Design review of a minibinder against a MerR family regulator

The starting design was an 87-residue minibinder that rested its second and third helices against a MerR family transcriptional regulator from a Planctomycetota bacterium. All structures, and every judgment of whether a change helped, hurt or preserved binding, were computed rather than measured.

Target sequence, possibly a single domain of the protein: MAEKGVTVTSPKSLVPEKRFRIGEIVQHLGIGRQTLHNYTMLGLIEPVARTRGGHRLYNEDVFKRLARIDEMKTRGMKLLEIRDAFQAEDRSSERSVEC

Starting binder sequence: MKINKEDKEELISLYKRYLELRPKYNEDDEDISDEFYDAYADLIKLIAAIIAGYDSEDEYMEKMEKIINVENDEEFLEDFYEEVIGQ

Co-folded model of the target and the binder:
Amino acid sequence: MAEKGVTVTSPKSLVPEKRFRIGEIVQHLGIGRQTLHNYTMLGLIEPVARTRGGHRLYNEDVFKRLARIDEMKTRGMKLLEIRDAFQAEDRSSERSVEC
Amino acid sequence: MKINKEDKEELISLYKRYLELRPKYNEDDEDISDEFYDAYADLIKLIAAIIAGYDSEDEYMEKMEKIINVENDEEFLEDFYEEVIGQ
């Protein structure tokens, strides 16, 4: 077990644990393949890698983001507003979200 | 609609690639579907940038969202191409 239990704060601690192809996400959530590609094109979700054959791979955080997108859409938010919320969130490691 | 020469040349190239891949589309083949959606995305991004006039990220994103949500995107893309290139 020898590691000293130090908290890993380096960029390398962002290790993708499990990867999902679009077909697996479709099967699990029932979201259409075209919808997932559109969300990727709009930057609402992002692949973390590609297979040797060029298929997009997403980590498990994609499921949380997709659930958030669906919830925001159900509450009447437009995709642009959802994208803005995510961009502000991604910047919030530095500062507060702003309107 | 006026567009610069570089955008016109890129539009021609991207639309040709999209047309080449469209009849090959097969949702049961993940390689073909990914290649098609890459070409589709490149084309949509260019058209949205042209329509938005390169003015703001928000306008660009709004145009992309509108284009991907049209009822008949194949017809929209063909009409846009003919409007811009066929003039």
């Amino acid at each position: 077990m020898a590691e000293k239990g130090v908290t890993v704060t380096s960029p390398k601690s962002l290790v993708p644990e499990k990867r999902f192809r679009i077909g697996e996400i479709v099967q699990h959530l029932g979201i259409g393949r075209q919808t997932l590609h559109n969300y990727t094109m709009l930057g609402l979700i992002e692949p973390v890698a590609r297979t040797r054959g060029g298929h997009r791979l997403y980590n498990e955080d994609v499921f949380k983001r997709l659930a958030r997108i669906d919830e925001m859409k159900t509450r009447g938010m437009k995709l642009l507003e959802i994208r803005d919320a995510f961009q502000a969130e991604d910047r919030s490691s530095e500062r507060s979200v702003e309107c | 609609m006026k567009i610069n020469k570089e955008d016109k040349e890129e539009l021609i190239s991207l639309y040709k690639r999209y047309l080449e891949l469209r009849p090959k589309y097969n949702e049961d083949d993940e390689d073909i579907s990914d290649e098609f959606y890459d070409a589709y995305a490149d084309l949509i991004k260019l058209i949205a940038a042209i329509i938005a006039g390169y003015d703001s990220e928000d306008e660009y994103m709004e145009k992309m969202e509108k284009i991907i949500n049209v009822e008949n995107d194949e017809e929209f893309l063909e009409d846009f191409y003919e409007e811009v290139i066929g003039q």

On the binder's helix 2, Glu30 formed a salt bridge with target Arg21, and Asp38 paired with target Arg50 and Arg56. Binder Asp31 and Asp34 hydrogen-bonded to target His55 and His37, respectively. Further along, binder Ala41, Ile44 and Lys45 lay against target Met41, while Met61, Met64 and Ile68 of helix 3 gathered around target Leu42. Each trial began from the baseline, the best design up to that point.

Trial 1 combined D34S, E65Y and I68V, and modeling suggested that the binder lost affinity. Binder Asp34 had hydrogen-bonded to target His37, Glu65 to the backbone of target Leu79, and Ile68 had touched target Asn38, Met41 and Leu42. The variant could not be placed reliably, so it was unclear which contact mattered.

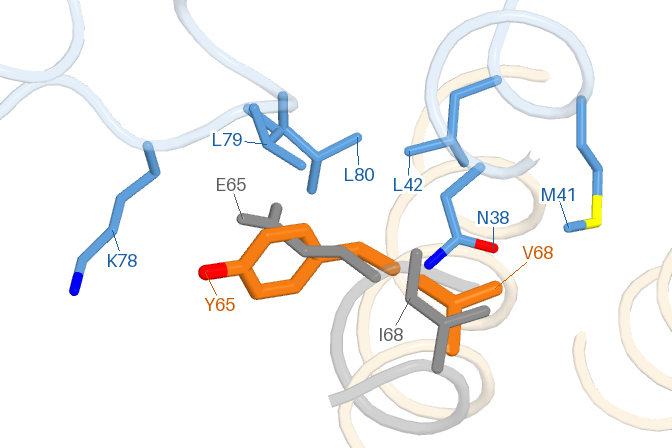
E65Y and I68V are shown near target Asn38, Met41, Leu42 and Leu79, with old side chains gray, new ones orange and target residues blue. The close-ups each come from a single predicted structure, whose polar contacts are dashed; some don't hold up in repeat predictions, and the text doesn't count them.

Following A41S and M64K in trial 2, predicted binding was essentially unchanged, and the baseline stood. Binder Ser41 only grazed target Met41, while Lys64 left target Leu42 to lie against Met41 and hydrogen-bond to its backbone. Gains and losses may have canceled out.

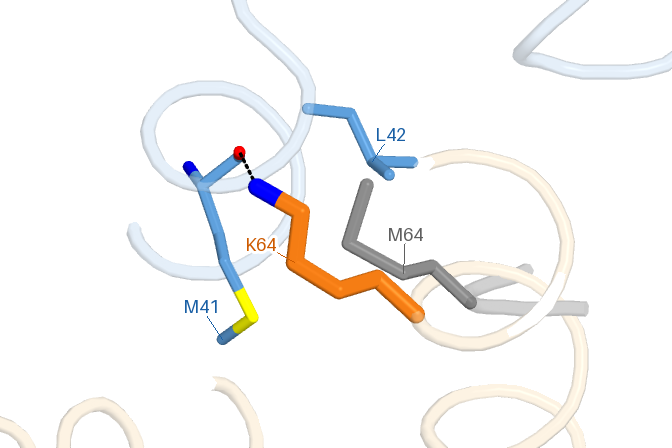
M64K is shown beside target Met41 and Leu42.

Once E35D was made in trial 3, the modeled interaction was strengthened, and the change was kept. On helix 2, binder Glu35 had lacked a steady partner, whereas Asp35 hydrogen-bonded to target His55. Being one carbon shorter probably put the carboxylate at a better distance from the ring. Binder Asp31 and Asp34 also gained salt bridges to target Arg21, although Asp58 lost its bridge to target Arg83.

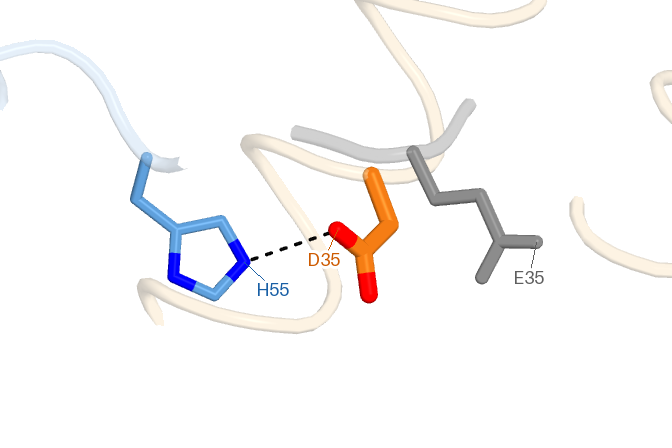
E35D is shown beside target His55.

In trial 4, the E27V, D38E and M61A variant was predicted to bind far more weakly than the baseline and had no dependable placement. Binder Met61 had nestled against target Leu42, Leu80 and Arg83, a space alanine would probably leave unfilled. However, binder Asp38 had held target Arg50 and Arg56, and loop residue Glu27 had brushed target Arg33, so the loss could not be pinned on one change.

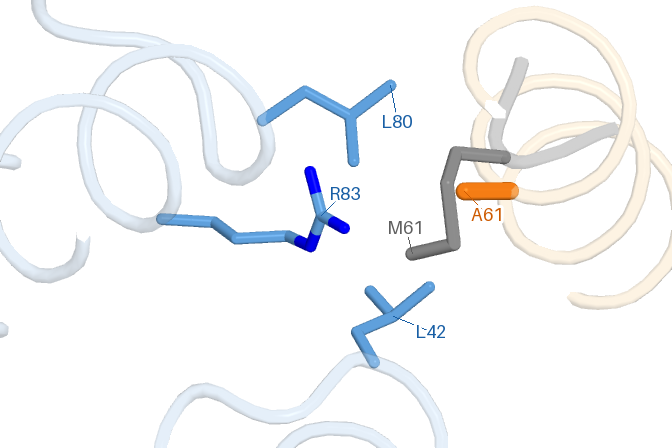
M61A is shown near target Leu42, Leu80 and Arg83, with the variant laid onto the earlier design's pose.

For the D38E, A41E and D73Q variant of trial 5, computed affinity rose sharply, making it the new baseline. Where binder Ala41 had simply touched target Met41, Glu41 added a salt bridge to target Arg56 and a hydrogen bond to target His37. Binder Glu38 kept the bridge to target Arg50 but now only leaned on Arg56. On helix 4, Gln73 turned a glancing contact with target Gln34 into a hydrogen bond. A new acid beside this basic patch was a plausible cause, though no change was isolated.

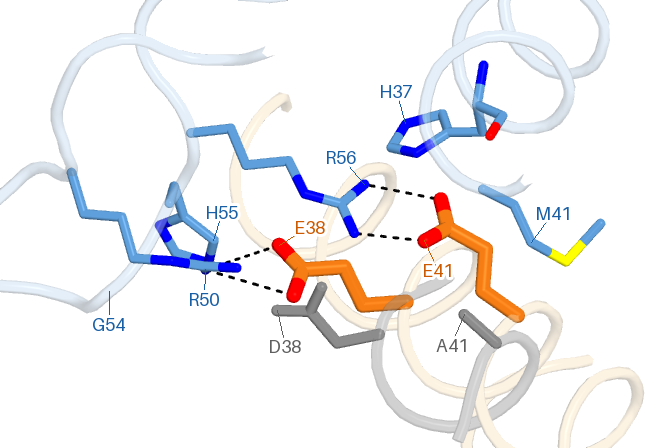
D38E and A41E are shown with target His37, Met41, Arg50 and Arg56.

Trial 6 introduced D35E, E41Q and E57T, and modeling suggested a large loss of affinity. No trustworthy complex emerged. The changes lengthened the binder acid facing target His55 and removed the charges that had paired with target Arg56 and Arg83, any of which could have contributed.

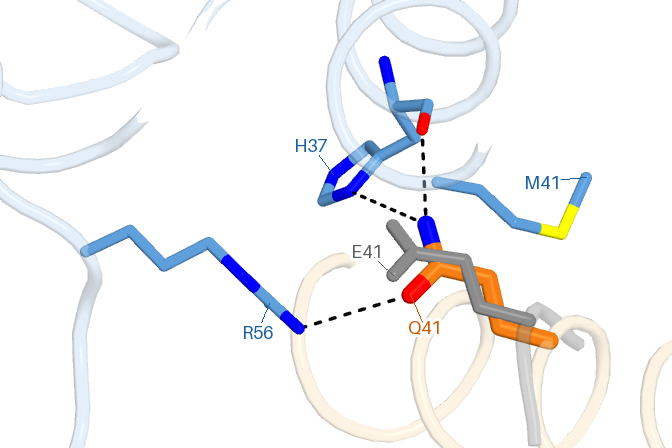
E41Q is shown with target His37, Met41 and Arg56.

Following E59A and I68V in trial 7, the complex showed about the same predicted binding, and neither change was kept. Binder position 59 had no lasting contact either way, and Val68 touched target Asn38 as isoleucine had. The bridge from binder Glu57 to target Arg83 disappeared, suggesting that it mattered little.

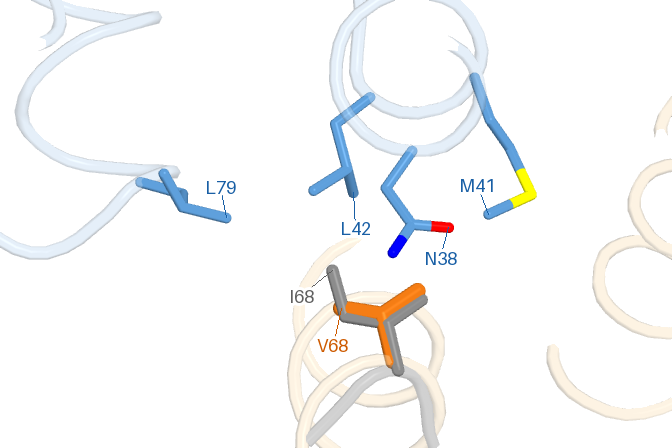
I68V is shown with target Asn38, Met41, Leu42 and Leu79.

Once E62R was made in trial 8, the modeled interaction was preserved, leaving the baseline in place. Both side chains merely skimmed target Leu80, so this helix 3 position was probably too peripheral for a charge reversal to count.

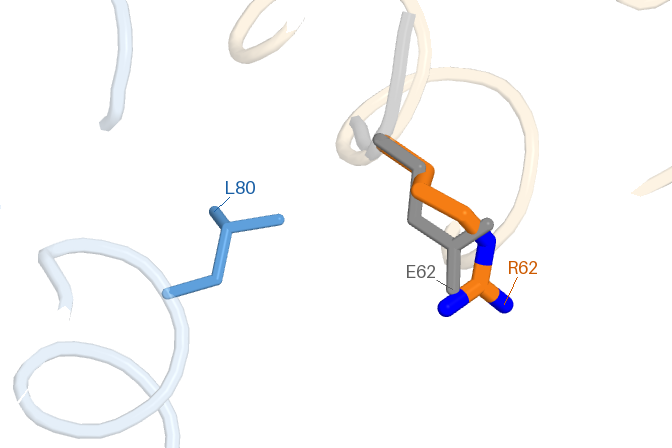
E62R is shown beside target Leu80.

In trial 9, the E27P, D31S and D34Q variant had a far weaker predicted bond with the target and could not be positioned with confidence. Binder Asp31 had engaged target Arg21 and His55, and Asp34 had bridged target Arg21 and Arg33. Neutral replacements cannot form salt bridges, which may explain the loss, though proline could also have distorted the binder's loop.

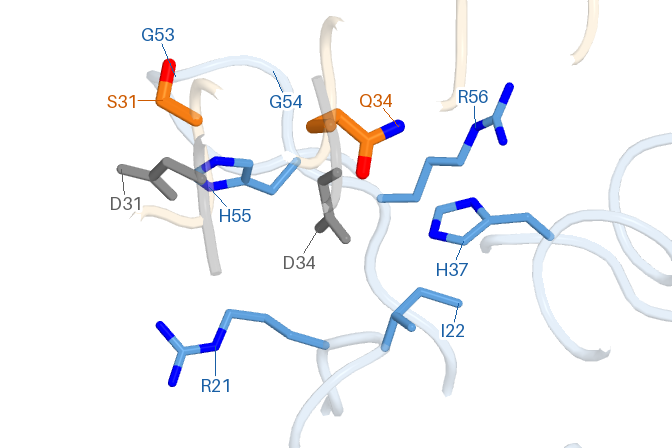
D34Q and D31S are shown near target Arg21, His37, His55 and Arg56.

For the E65D variant of trial 10, computed affinity stayed level, and the baseline was retained. Binder Glu65 had hydrogen-bonded to the backbone of target Leu79 and Leu80, while the shorter Asp65 only rested against Leu80. Those bonds apparently added little.

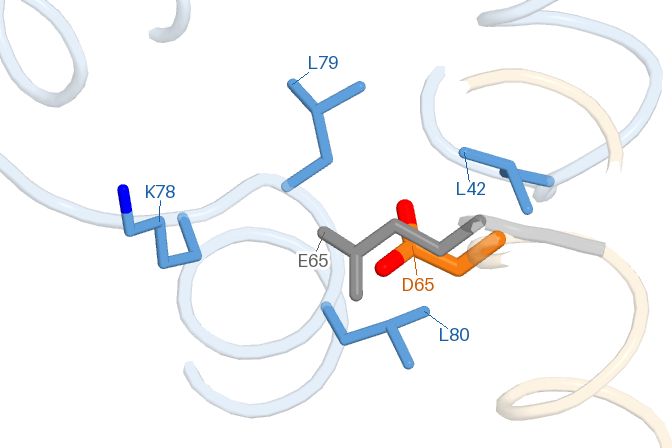
E65D is shown with target Leu42, Lys78, Leu79 and Leu80.

Trial 11 paired I68V with E83K, and modeling suggested that the binder retained its affinity. Binder Val68 again preserved the contact with target Asn38, and position 83 on helix 4 had no steady partner with either charge. Neither change was carried forward.

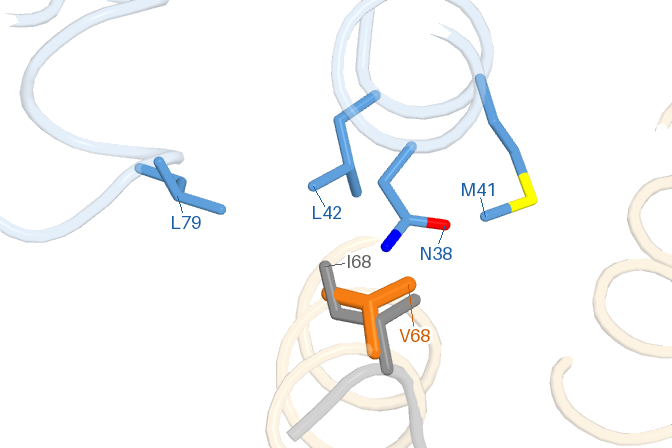
I68V is shown among target Asn38, Met41, Leu42 and Leu79.

Following E41R in trial 12, predicted binding was severely impaired, with no reliable placement. Binder Glu41 had sat against target His37 and Met41 while pairing with Arg56. Arginine brought more bulk and a positive charge to that spot, so repulsion and crowding were likely causes. Made alone, this change showed how sensitive the position was.

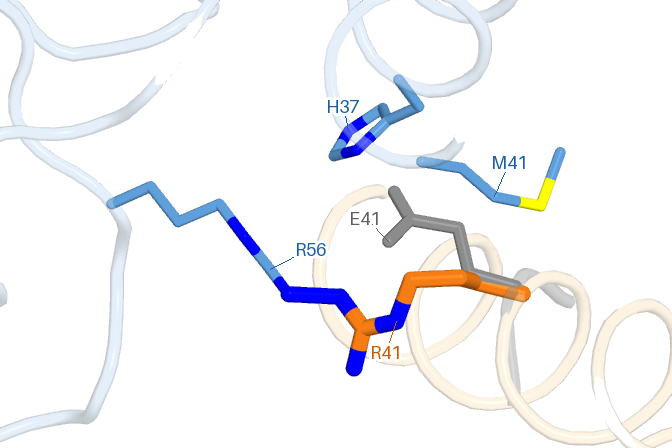
E41R is shown with target His37, Met41 and Arg56.

Once S33A and Y40L were made in trial 13, the modeled interaction was strengthened, and both entered the baseline. Binder Ala33 lay against target Arg33 as serine had, while Leu40 gave up the tyrosine's hydrogen bonds to target Gln34 and Asn38. Binder Glu30 gained contact with target Gly23, and Glu65 lost its bonds to the target backbone. These contacts did not readily explain the gain; alanine and leucine may have helped by favoring the helix.

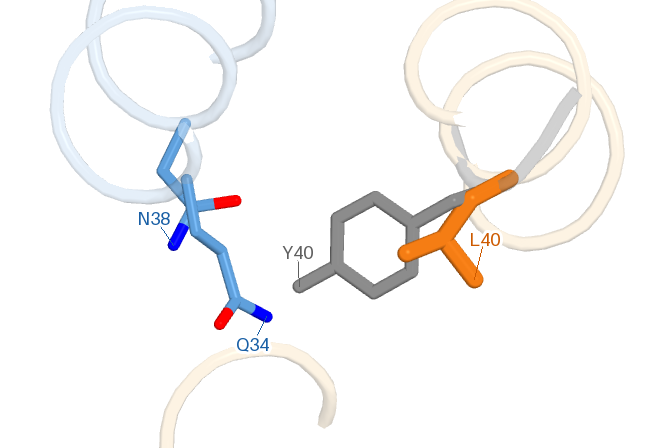
Y40L is shown beside target Gln34 and Asn38.

In trial 14, the D34Q, E65D and I68V variant was predicted to bind far more weakly than the baseline. Binder Gln34 still touched target His55 but lacked the aspartate's salt bridges to target Arg21 and Arg33 and its hydrogen bond to His37. Binder Glu30 also lost contacts with target Arg21 and Gly23. Asp65 stayed on target Leu80, and Val68 kept target Asn38 but lost Leu42. Since E65D and I68V had been tolerated earlier, D34Q was the likeliest cause.

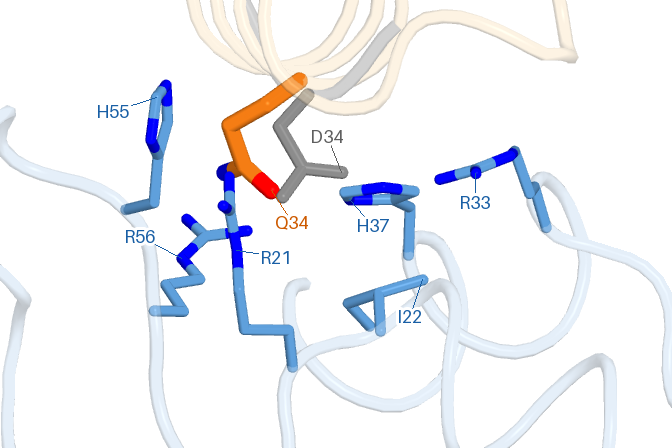
D34Q is shown with target Arg21, Arg33, His37 and His55.

For the D58E variant of trial 15, computed affinity stayed level, and the change was not adopted. Neither acid at this helix 3 position made a lasting contact with the target.

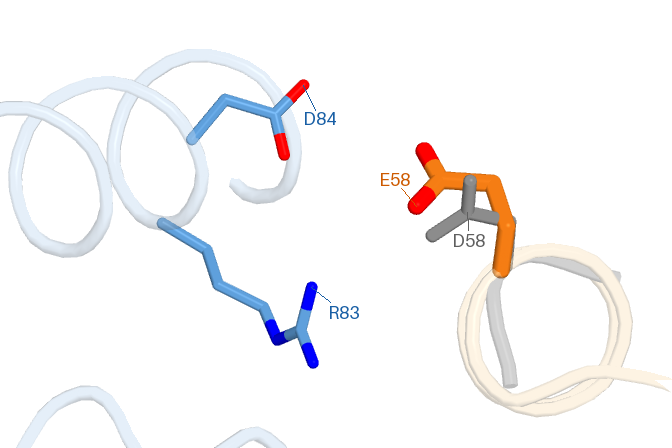
D58E is shown near target Arg83 and Asp84.

Trial 16 combined D34E, E38K and L40E, and modeling suggested a steep drop in affinity. Binder Glu34 kept its charge yet lost target Arg21, Arg33 and His37, hinting that length mattered too. Binder Lys38 lost contact with target Arg50 and Arg56, which probably repelled it. New hydrogen bonds from binder Glu40 to target Gln34 and His37 did not compensate.

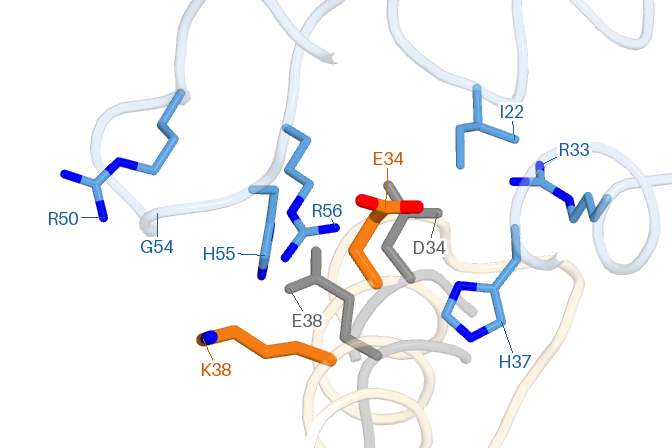
D34E and E38K are shown with target Arg33, His37, Arg50, His55 and Arg56.

Following D35E, K45S and Q73H in trial 17, predicted binding was impaired. Binder Glu35 lost the hydrogen bond to target His55, Ser45 scarcely reached target Met41, and His73, like the glutamine before it, only brushed target Gln34. Binder Asp34 also lost its bond to target His37, though Glu38 gained a bridge to target Arg56. The result fitted the preference for aspartate seen in trial 3, without isolating it.

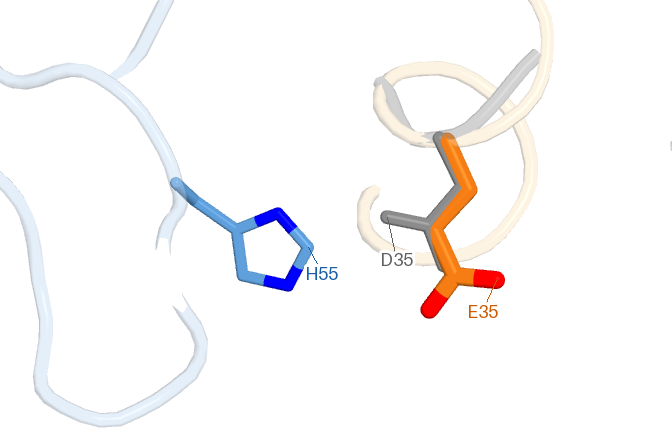
D35E is shown beside target His55.

The best design overall came from trial 13 and carried S33A, E35D, D38E, Y40L, A41E and D73Q. It was predicted to bind far better than the starting design, with a confidently modeled interface.

Final binder sequence: MKINKEDKEELISLYKRYLELRPKYNEDDEDIADDFYEALEDLIKLIAAIIAGYDSEDEYMEKMEKIINVENQEEFLEDFYEEVIGQ

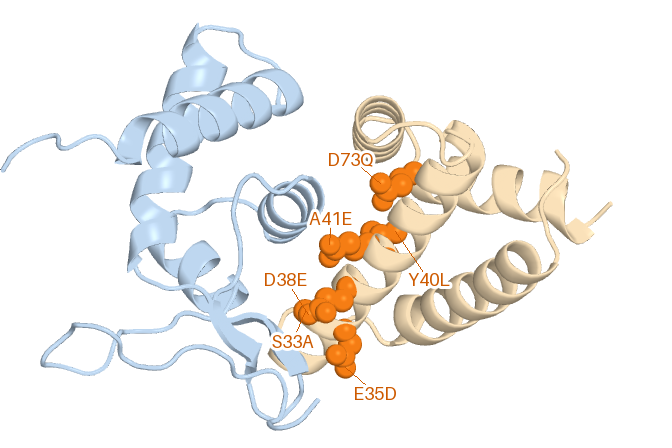
The whole final complex is shown with the target pale blue, the binder pale orange and side chains that differ from the start as orange spheres.

The predictions favored an acidic face on binder helix 2, matched to the target's arginines and histidines. Short aspartates suited binder positions 31, 34 and 35, facing target Arg21, Arg33, His37 and His55, with Glu30 alongside. Glutamates served at binder positions 38 and 41, reaching target Arg50 and Arg56. The clearest evidence concerned positions 35 and 41, where changes were tested alone.

Beside those acids, the favored design kept binder Tyr37 against target Arg33, Gln34 and His37, and hydrophobic side chains at binder positions 44, 61, 64 and 68 over target Met41, Leu42 and Leu80. Binder positions 58, 59, 62, 64, 65, 68 and 83 each tolerated a substitution without gain. The predictions argued against arginine at binder position 41 and, less directly, against lysine at 38, neutralizing or lengthening Asp34, lengthening Asp35 and trimming Met61 to alanine.